The target is a PqqD family protein from Bacillus, and the sequence shown may be only one domain of it. The best-known PqqD proteins bind a precursor peptide during synthesis of the cofactor PQQ.

Target sequence: MSIKYIRRSDYEATILDDEVIILNTDNYTITKVNEVGGFCWELLHESLTINNIIDALQTKYYQDQTEEDVESFLSVMMECGLVKHAD

The starting binder is a 91-residue minibinder.

Starting binder sequence: QKKDKAVKSKFVDFTYNPTDPDSFEKFIESLRSILDKVKKKLKKKKIKRTEPVLEVLGEILYVYSLKKNPEDKKEVDELLKEIEELKKEIQ

Co-folded model of the target and the binder:
């Protein structure tokens, strides 16, 4: 049994070139993520484990992403109110 | 427990948090960079007719312009005007 993560809500996001801007109208924060972060954001409209996210990143980018990289991303996104545990 | 540690991610460039006055300057810098990119794409005709980010950014900035004692109200008002001008050009 693994902890799952999901968007807290489907907050408005937009893409300009390789940048993604996510706007939280519940706490009035603005979060700018890079292309990899934007890909993870797209995945998180479904409940996913860290390993689900790592596997998707490896498939998309052919790069080894560490568990720490994904954990840090999820921690930042939870802190700014964009992601929650799905339990 | 690490209550003085800010968590960072190589996938996240920044978060503007209205309860943290230190983040406002970085927000303004990032917003100006975003607006410069929008202007550049508009001159190259590579941008969509409607940009949801401009509409939502305008709403967030408007809320901040109404808050008691915003630190940089003049800059917020100038950015709001610039956003409105860009929205008209895209439409």
């Amino acid at each position: 049994m693994s902890i799952k993560y999901i968007r807290r809500s489907d907050y408005e996001a937009t893409i300009l070139d390789d940048e993604v801007i996510i706007l939280n109208t519940d706490n009035y924060t603005i979060t700018k993520v890079n292309e990899v972060g934007g890909f993870c954001w797209e995945l998180l409209h479904e409940s996913l484990t860290i390993n689900n996210i790592i596997d998707a990143l490896q498939t998309k980018y052919y790069q080894d992403q560490t568990e720490e990289d994904v954990e840090s991303f999820l921690s930042v996104m939870m802190e700014c109110g964009l992601v929650k545990h799905a339990d | 427990q690490k209550k003085d540690k800010a968590v960072k991610s190589k996938f996240v460039d920044f978060t503007y948090n209205p309860t943290d006055p230190d983040s406002f300057e970085k927000f303004i810098e990032s917003l100006r960079s975003i607006l410069d990119k929008v202007k550049k794409k508009l001159k190259k005709k590579k941008i969509k007719r409607t940009e949801p980010v401009l509409e939502v950014l305008g709403e967030i900035l408007y809320v901040y312009s109404l808050k008691k004692n915003p630190e940089d109200k003049k800059e917020v008002d100038e950015l709001l005007k610039e956003i409105e001008e860009l929205k008209k050009e895209i439409q």

The site on the target joins two kinds of surface. One is a set of strands running from Thr14 to Val33, with nonpolar side chains at Leu16, Ile21, Leu23, Ile30 and Val33, and charged ones at Glu19 and Lys32. The other is helical, with Val36, Gly37, Cys40, Asp69, Phe73 and Val76 forming a largely nonpolar patch with an acidic edge.

The binder meets this site with three parts. A loop, residues 7 to 12, lies along the helical patch: Phe11 sits among target Val36, Gly37, Cys40, Asp69 and Phe73, while Lys10 forms a salt bridge with target Asp69. A short strand, residues 13 to 16, pairs backbone to backbone with target Lys32 and Ile30. Two helices then cover the target's strands, through Phe27, Ile34 and Lys37 on the first and Val56, Leu57, Ile60 and Val63 on the second.

Everything here about structure and binding is computed; none of it has been measured.

Each round applies one or more mutations to the parent, the best design so far. The starting binder is the first parent.

## Round 1: positions 11, 41 and 52

The mutations are threonine in place of Phe11, histidine in place of Lys41 and asparagine in place of Pro52. In terms of binding, the trio is predicted to be a step backward from the parent, which stays unchanged. In the parent, Phe11 fills the target's helical patch. Thr11 leaves it, coming only loosely near target Val76, and the whole binder shifts in the model. His41 gains contact with target Leu16, while Asn52 keeps only a loose hold on target Glu12. The likeliest reason is that threonine is too small and polar to replace the phenylalanine ring, though the three mutations are not separated.

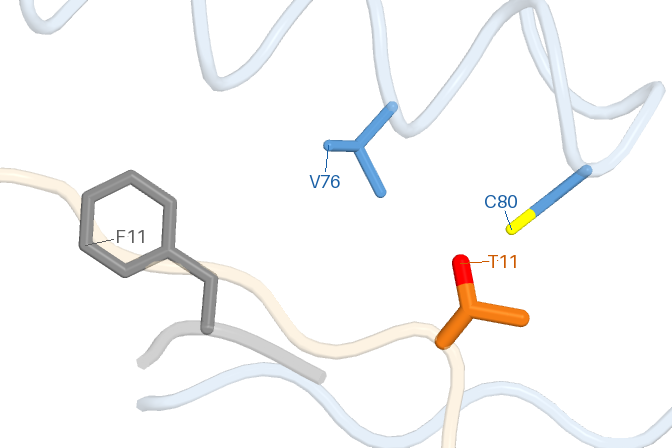
Threonine in place of Phe11, with target Val76 and Cys80; the old side chain is gray, the new one orange and the target's residues blue. Each close-up shows one of several predicted models, with close polar atoms joined by dashes; the text follows the consensus of the predictions, so the two can differ.

## Round 2: position 7

The mutation is methionine in place of Val7. It is predicted to make the binder hold the target no differently, and the parent stays. Val7 lies at the start of the binder's contact loop, against target Ser75 and Val76. Met7 keeps Ser75 but loses Val76, while the binder's Lys37, far along the chain, comes up against target Asp17. Both side chains are nonpolar, which may be why the exchange costs little.

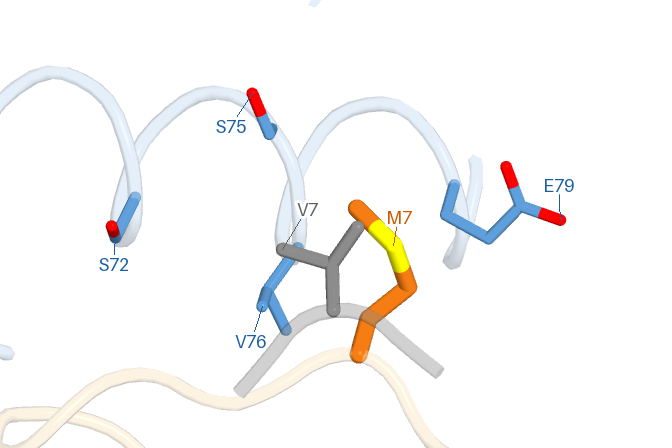
Methionine in place of Val7, near target Ser72, Ser75, Val76 and Glu79.

## Round 3: positions 13, 51 and 56

The mutations are phenylalanine in place of Asp13, tyrosine in place of Glu51 and lysine in place of Val56. If all three are introduced, the expected verdict for binding is no change, so the parent is kept. Asp13 opens the binder's strand, pairing through its backbone with target Lys32. Phe13 keeps that pairing and also touches target Glu19, Val33 and Asn34. Tyr51 finds no steady partner, but Glu51 had only a loose one in target Thr14. Lys56 stays against the same target residues as Val56: Glu12, Leu23 and Thr25. The preserved backbone pairing may help this set hold level.

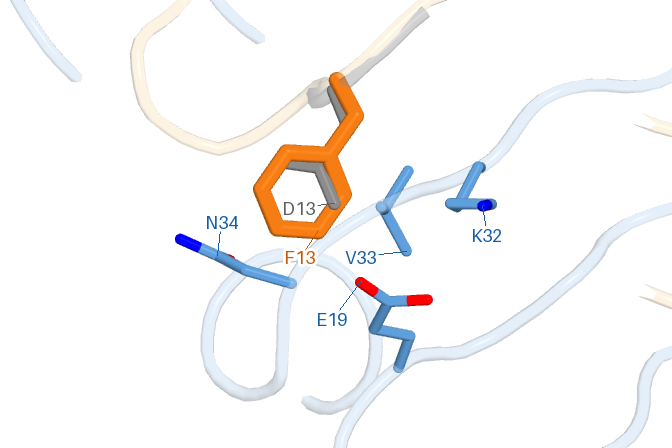
Phenylalanine in place of Asp13, with target Glu19, Lys32, Val33 and Asn34.

## Round 4: positions 11, 34 and 63

The mutations are methionine in place of Phe11, threonine in place of Ile34 and methionine in place of Val63. The modelled effect on target engagement is a reduction relative to the parent, which carries on unchanged. Met11 keeps the backbone bond to target Asn34 and most of the helical patch, but loses Cys40. On the binder's first helix, Ile34 packs against target Leu16 and Ile21; Thr34 only grazes them. Met63 still rests on target Tyr28. A plausible reason is that the more polar threonine suits the nonpolar Leu16 and Ile21 poorly, but the set leaves the blame shared.

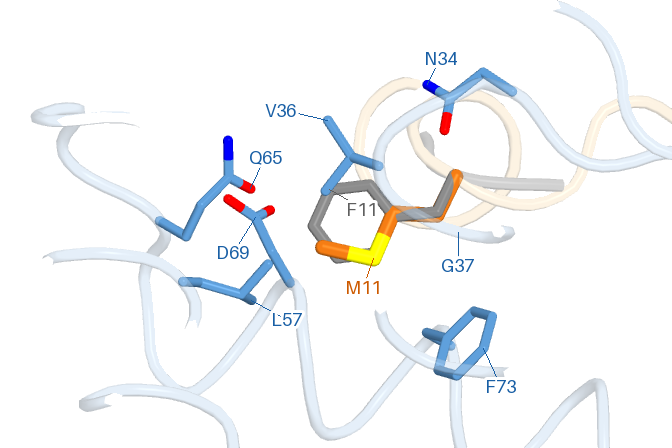
Methionine in place of Phe11, with target Asn34, Val36, Gly37, Leu57, Gln65, Asp69 and Phe73.

## Round 5: position 51

The mutation is glutamine in place of Glu51. Bottom line: binding is predicted to be unaffected, and the parent stays. Glu51 sits at the edge of the interface, with only a loose approach to target Thr14. Gln51 has no steady contact at all. The mutation removes a negative charge, but with so little contact there to begin with, the charge probably matters little.

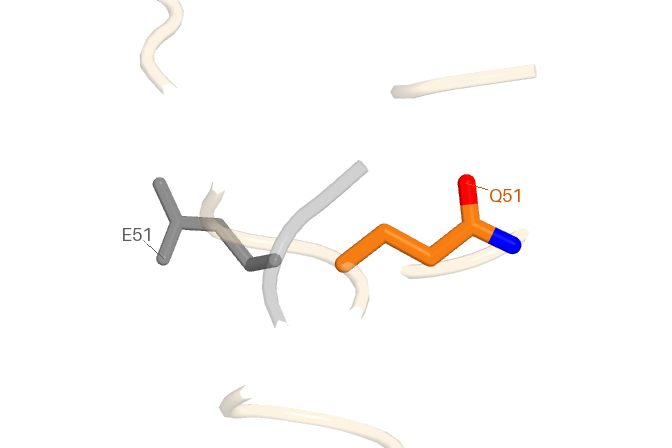
Glutamine in place of Glu51, with no target residue close enough to be drawn.

## Round 6: positions 7, 8 and 11

The mutations are alanine in place of Val7, glutamine in place of Lys8 and tyrosine in place of Phe11. Together they are probably a neutral change, by prediction, and none is carried forward. Ala7 has only loose contact with target Val76 and Glu79, where Val7 packed against Ser75 and Val76. Gln8 stays as loosely placed near target Ser72 and Val76 as Lys8 was. Tyr11 gives up target Cys40 but keeps the rest of the patch, and gains a hydrogen bond to target Gln65. Tyrosine keeps an aromatic ring in the patch, which may help the set hold level.

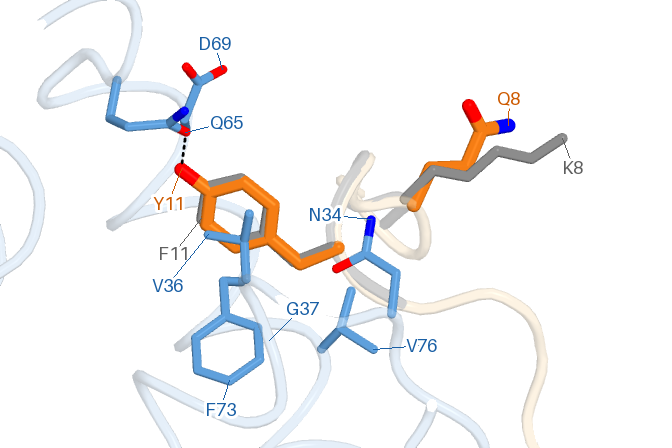
Tyrosine in place of Phe11 and glutamine in place of Lys8, with target Asn34, Val36, Gly37, Gln65, Asp69, Phe73 and Val76.

## Round 7: position 12

The mutation is glutamate in place of Val12. In terms of binding, it is predicted to be a step backward from the parent, which remains in place. Val12 sits where the binder's loop meets its strand, against target Val33, Phe73 and Val76. With Glu12 the model does not settle on a trustworthy placement, so the new contacts cannot be read. A negative charge is probably a poor match for such nonpolar surroundings.

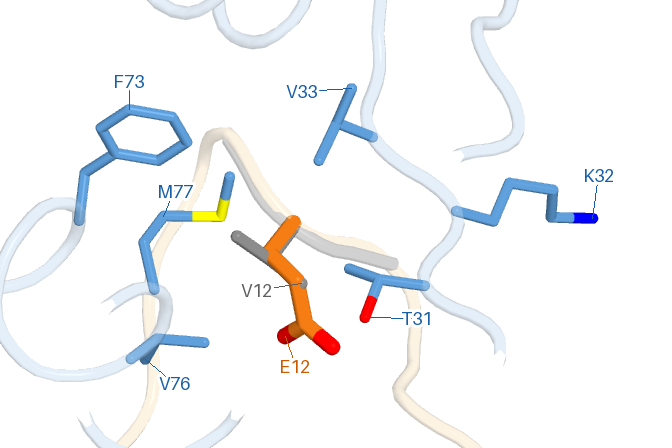
Glutamate in place of Val12, with target Thr31, Lys32, Val33, Phe73, Val76 and Met77.

## Round 8: position 8

The mutation is phenylalanine in place of Lys8. It is expected to make the binder hold the target worse, and the parent stays. Lys8 itself does little, passing loosely by target Ser72 and Val76, and Phe8 finds no steady contact. The losses appear at its neighbors: Val7 and Ser9 both lose target Val76, and Phe11 loses Asp69. The bulky ring may disturb the loop around it, though the contacts do not show how.

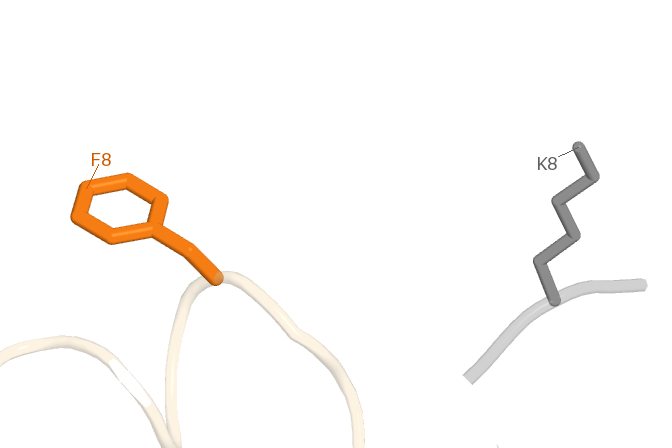
Phenylalanine in place of Lys8, with no target residue close enough to be drawn.

## Round 9: position 14

The mutation is tryptophan in place of Phe14. If it is introduced, the predicted verdict for binding is no change, and the parent is kept. Phe14 lies in the binder's strand, against target Lys32 and paired with it through the backbone. Trp14 keeps both contacts and adds target Ile30. Nearby, the binder's Asp13 forms a salt bridge with target Lys32, while Val7 loses target Val76. One large aromatic replaces another here, which fits the level result.

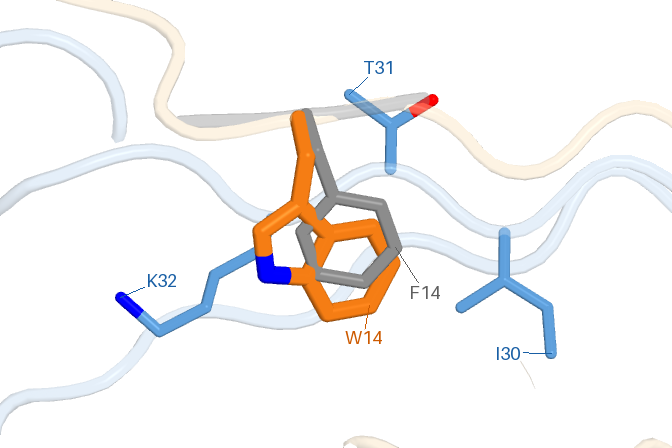
Tryptophan in place of Phe14, with target Ile30, Thr31 and Lys32.

## Round 10: position 57

The mutation is valine in place of Leu57. Its modelled effect on target engagement is comparable to the parent, which stays as it is. Leu57, on the binder's second helix, packs on target Leu23. The shorter Val57 loses steady contact, while the binder's Asp13 gains a salt bridge with target Lys32. Neighboring nonpolar side chains such as Val56 and Ile60 also cover Leu23, which may soften the loss.

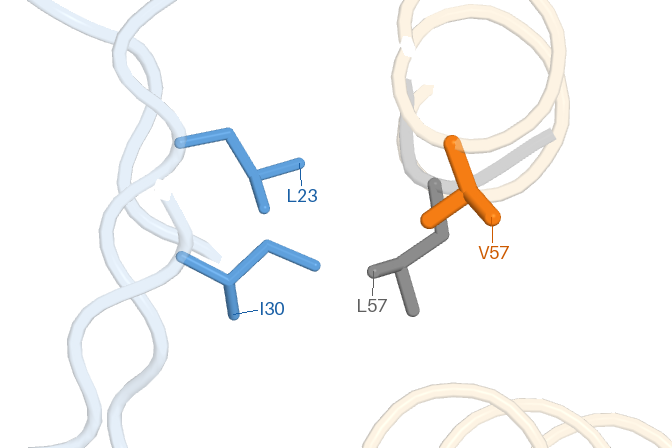
Valine in place of Leu57, near target Leu23 and Ile30.

## Round 11: position 9

The mutation is tryptophan in place of Ser9. Bottom line: poorer binding is predicted, and the parent carries on. Ser9 is a small residue in the binder's loop, packed against target Ser72, Phe73 and Val76. With Trp9 the model gives no reliable placement, so its contacts say nothing firm. The likely difficulty is size, since tryptophan is far bulkier than the serine it replaces.

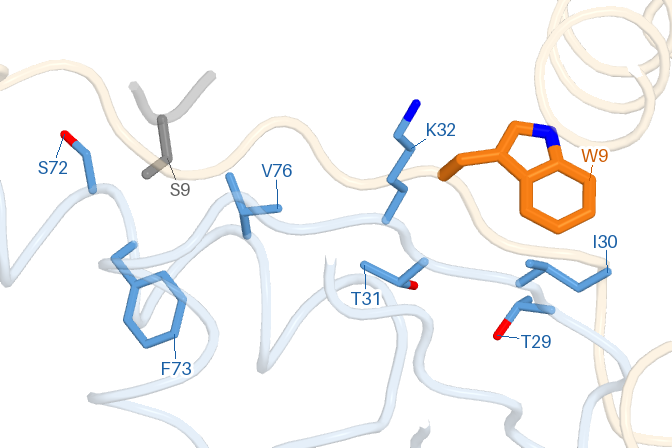
Tryptophan in place of Ser9, with target Thr29, Ile30, Thr31, Lys32, Ser72, Phe73 and Val76.

## Round 12: positions 9, 13 and 57

The mutations are asparagine in place of Ser9, histidine in place of Asp13 and phenylalanine in place of Leu57. The set is probably a much worse binder, by prediction, and the parent is untouched. In the parent, Ser9 packs on the target's helix, Asp13 pairs with target Lys32, and Leu57 rests on target Leu23. None of the three replacements has a dependable position in the model. Losing the negative charge of Asp13 beside Lys32 could contribute, but nothing here separates the three.

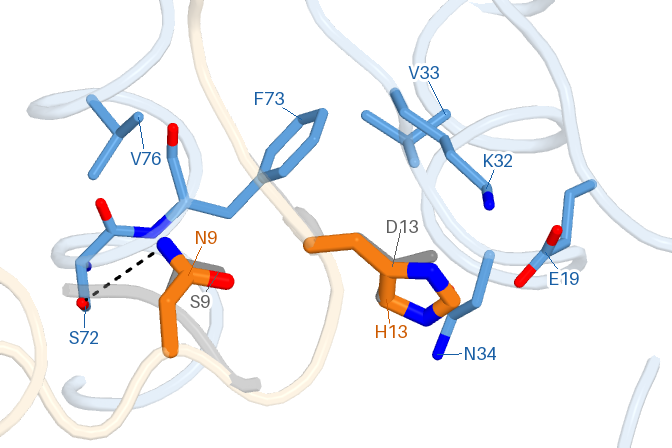
Histidine in place of Asp13 and asparagine in place of Ser9, with target Glu19, Lys32, Val33, Asn34, Ser72, Phe73 and Val76.

## Round 13: position 30

The mutation is leucine in place of Ser30. In terms of binding, it is predicted to be an improvement over the parent, and the design with Leu30 becomes the new parent. Ser30 sits on the binder's first helix without steady contact. Leu30 packs on target Ile21, while the binder's Tyr16 gains target Ile30 and Glu59 gains target Thr25. The simplest reading is that a nonpolar side chain suits the target's nonpolar strand surface better than a small polar one.

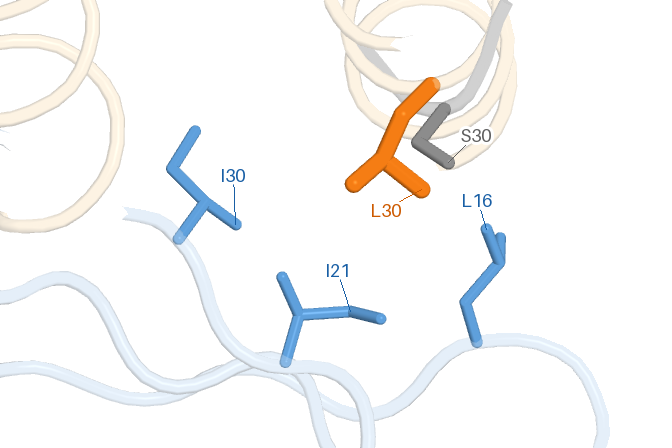
Leucine in place of Ser30, with target Leu16, Ile21 and Ile30.

## Round 14: position 11

The mutation is tyrosine in place of Phe11, now on its own and beside Leu30. It is predicted to make the binder hold the target no differently, so the parent keeps Phe11. Tyr11 retains the backbone bond to target Asn34 and the packing on Val36, Gly37, Asp69 and Phe73. It loses Cys40, and exchanges its packing on Gln65 for a hydrogen bond to that residue. The shared aromatic ring probably explains why so little changes.

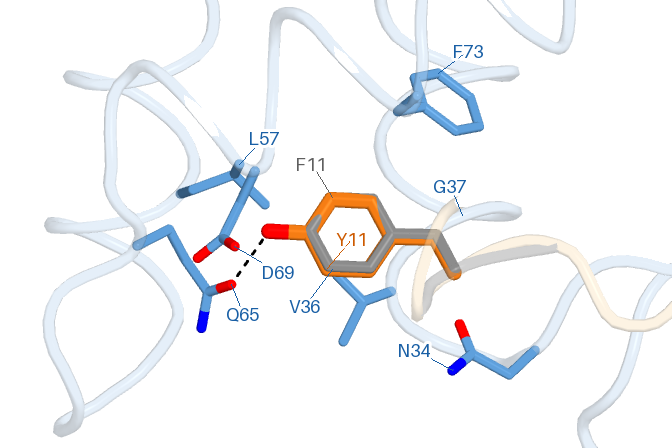
Tyrosine in place of Phe11, with target Asn34, Val36, Gly37, Leu57, Gln65, Asp69 and Phe73.

## Round 15: positions 13, 27 and 63

The mutations are tyrosine in place of Asp13, tyrosine in place of Phe27 and isoleucine in place of Val63. If they are introduced together, the expected verdict for binding is impairment, and the parent stays. Asp13 is paired with target Lys32, though its charge also lies close to the like charge of target Glu19. Tyr13 gives up the Lys32 pairing and packs on target Phe73 and Val76 instead. Tyr27 keeps target Ile30 and adds a side-chain hydrogen bond to the backbone of target Tyr28; Ile63 keeps Tyr28. The lost strand pairing may be the cost, but the mutations are not tested apart.

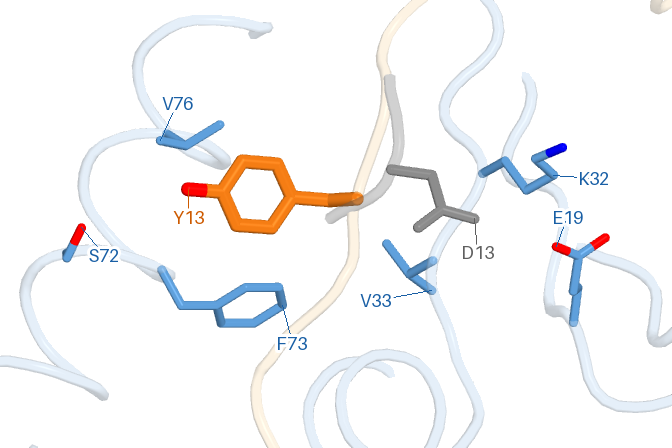
Tyrosine in place of Asp13, with target Glu19, Lys32, Val33, Ser72, Phe73 and Val76.

## Round 16: positions 11, 27 and 34

The mutations are tyrosine in place of Phe11, alanine in place of Phe27 and valine in place of Ile34. The modelled effect on target engagement is a large improvement relative to the parent, and all three mutations pass into the new parent alongside Leu30. Tyr11 keeps the whole patch and adds its hydrogen bond to target Gln65. Ala27 only brushes target Ile30, which Phe27 packed against. Val34 keeps target Thr14 and gains Ile21. Nearby, Leu31 picks up target Ile30 and Lys37 picks up Thr14, while the binder's Thr15 loses Thr29 and its hydrogen bond to Thr31. Since Tyr11 alone makes no difference in round 14, the gain seems to need Ala27, Val34 or the combination; the contacts do not say which.

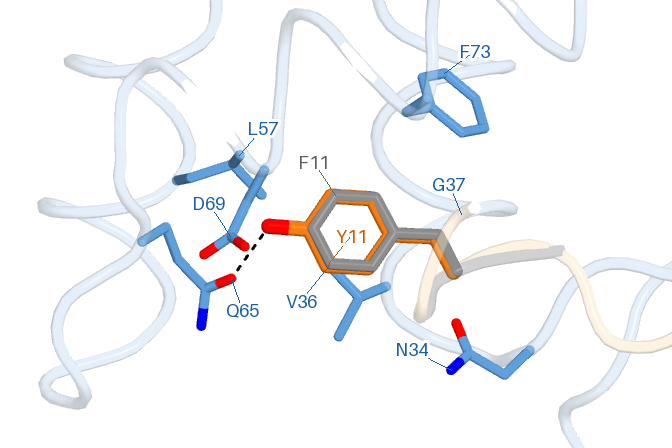
Tyrosine in place of Phe11, with target Asn34, Val36, Gly37, Leu57, Gln65, Asp69 and Phe73.

## Round 17: positions 13, 30 and 31

The mutations are serine in place of Asp13, arginine in place of Leu30 and tyrosine in place of Leu31. Bottom line: much poorer binding is predicted, and the parent stands. Ser13 keeps the backbone pairing with target Lys32 and adds a side-chain hydrogen bond to that residue's backbone. On the first helix, however, Arg30 and Tyr31 find no steady contact where the leucines packed on target Lys32 and Ile30. The binder shifts, and Val34 loses Thr14 and Ile21. Exchanging two nonpolar side chains for more polar ones is a plausible cause, although the three mutations arrive together.

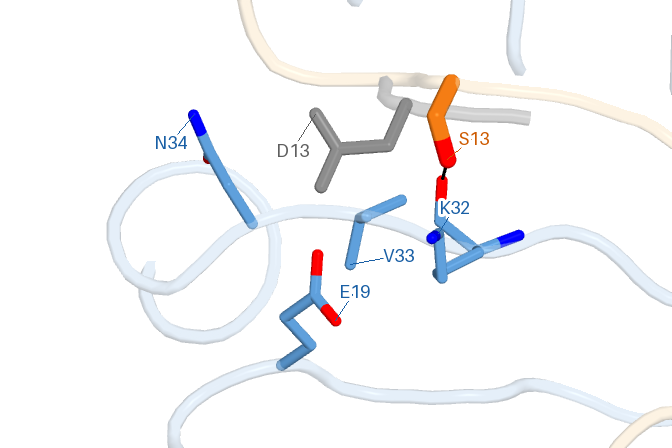
Serine in place of Asp13, with target Glu19, Lys32, Val33 and Asn34.

## The best design

The best design overall is the parent from round 16, which carries Tyr11, Ala27, Leu30 and Val34. It is predicted to bind far better than the starting binder.

Final binder sequence: QKKDKAVKSKYVDFTYNPTDPDSFEKAIELLRSVLDKVKKKLKKKKIKRTEPVLEVLGEILYVYSLKKNPEDKKEVDELLKEIEELKKEIQ

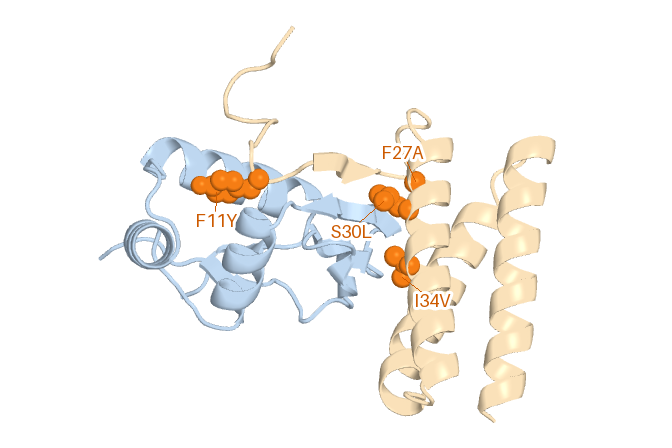
The whole final complex, with the target in pale blue, the binder in pale orange and the side chains that differ from the starting binder as orange spheres.

## What this target wants from a binder

The predictions favor an aromatic side chain at binder position 11, set into the patch around target Val36, Gly37 and Phe73. Phenylalanine and tyrosine perform alike when exchanged alone, while threonine and methionine appear only in sets that lose. Beside it, position 12 favors a nonpolar residue such as valine and not a negative charge, and position 9 favors a small one such as serine over tryptophan. Position 8 tolerates glutamine within a neutral set, but phenylalanine alone is unfavorable. Lys10, with its salt bridge to target Asp69, is never varied, so its worth is inferred from contacts only.

In the strand, backbone pairing with target Lys32 and Ile30 looks worth keeping. Aspartate remains the choice at position 13, but its own value is unsettled: every replacement comes in a set, and the one with phenylalanine is neutral. Position 14 accepts either phenylalanine or tryptophan.

On the first helix, leucine at position 30 has the clearest support, as it helps by itself. Leucine at 31 and valine at 34 also suit the nonpolar strand surface, and alanine at 27 belongs to the best combination, though none of these three is tested alone. Polar replacements at 30, 31 and 34 occur only in losing sets, so they are best avoided until separated.

The second helix is more forgiving. Valine replaces Leu57 without a predicted cost, and position 51 has little influence. The general advice is to keep nonpolar side chains facing the target's strands, an aromatic in the helical patch and bulk out of the tight loop beside it.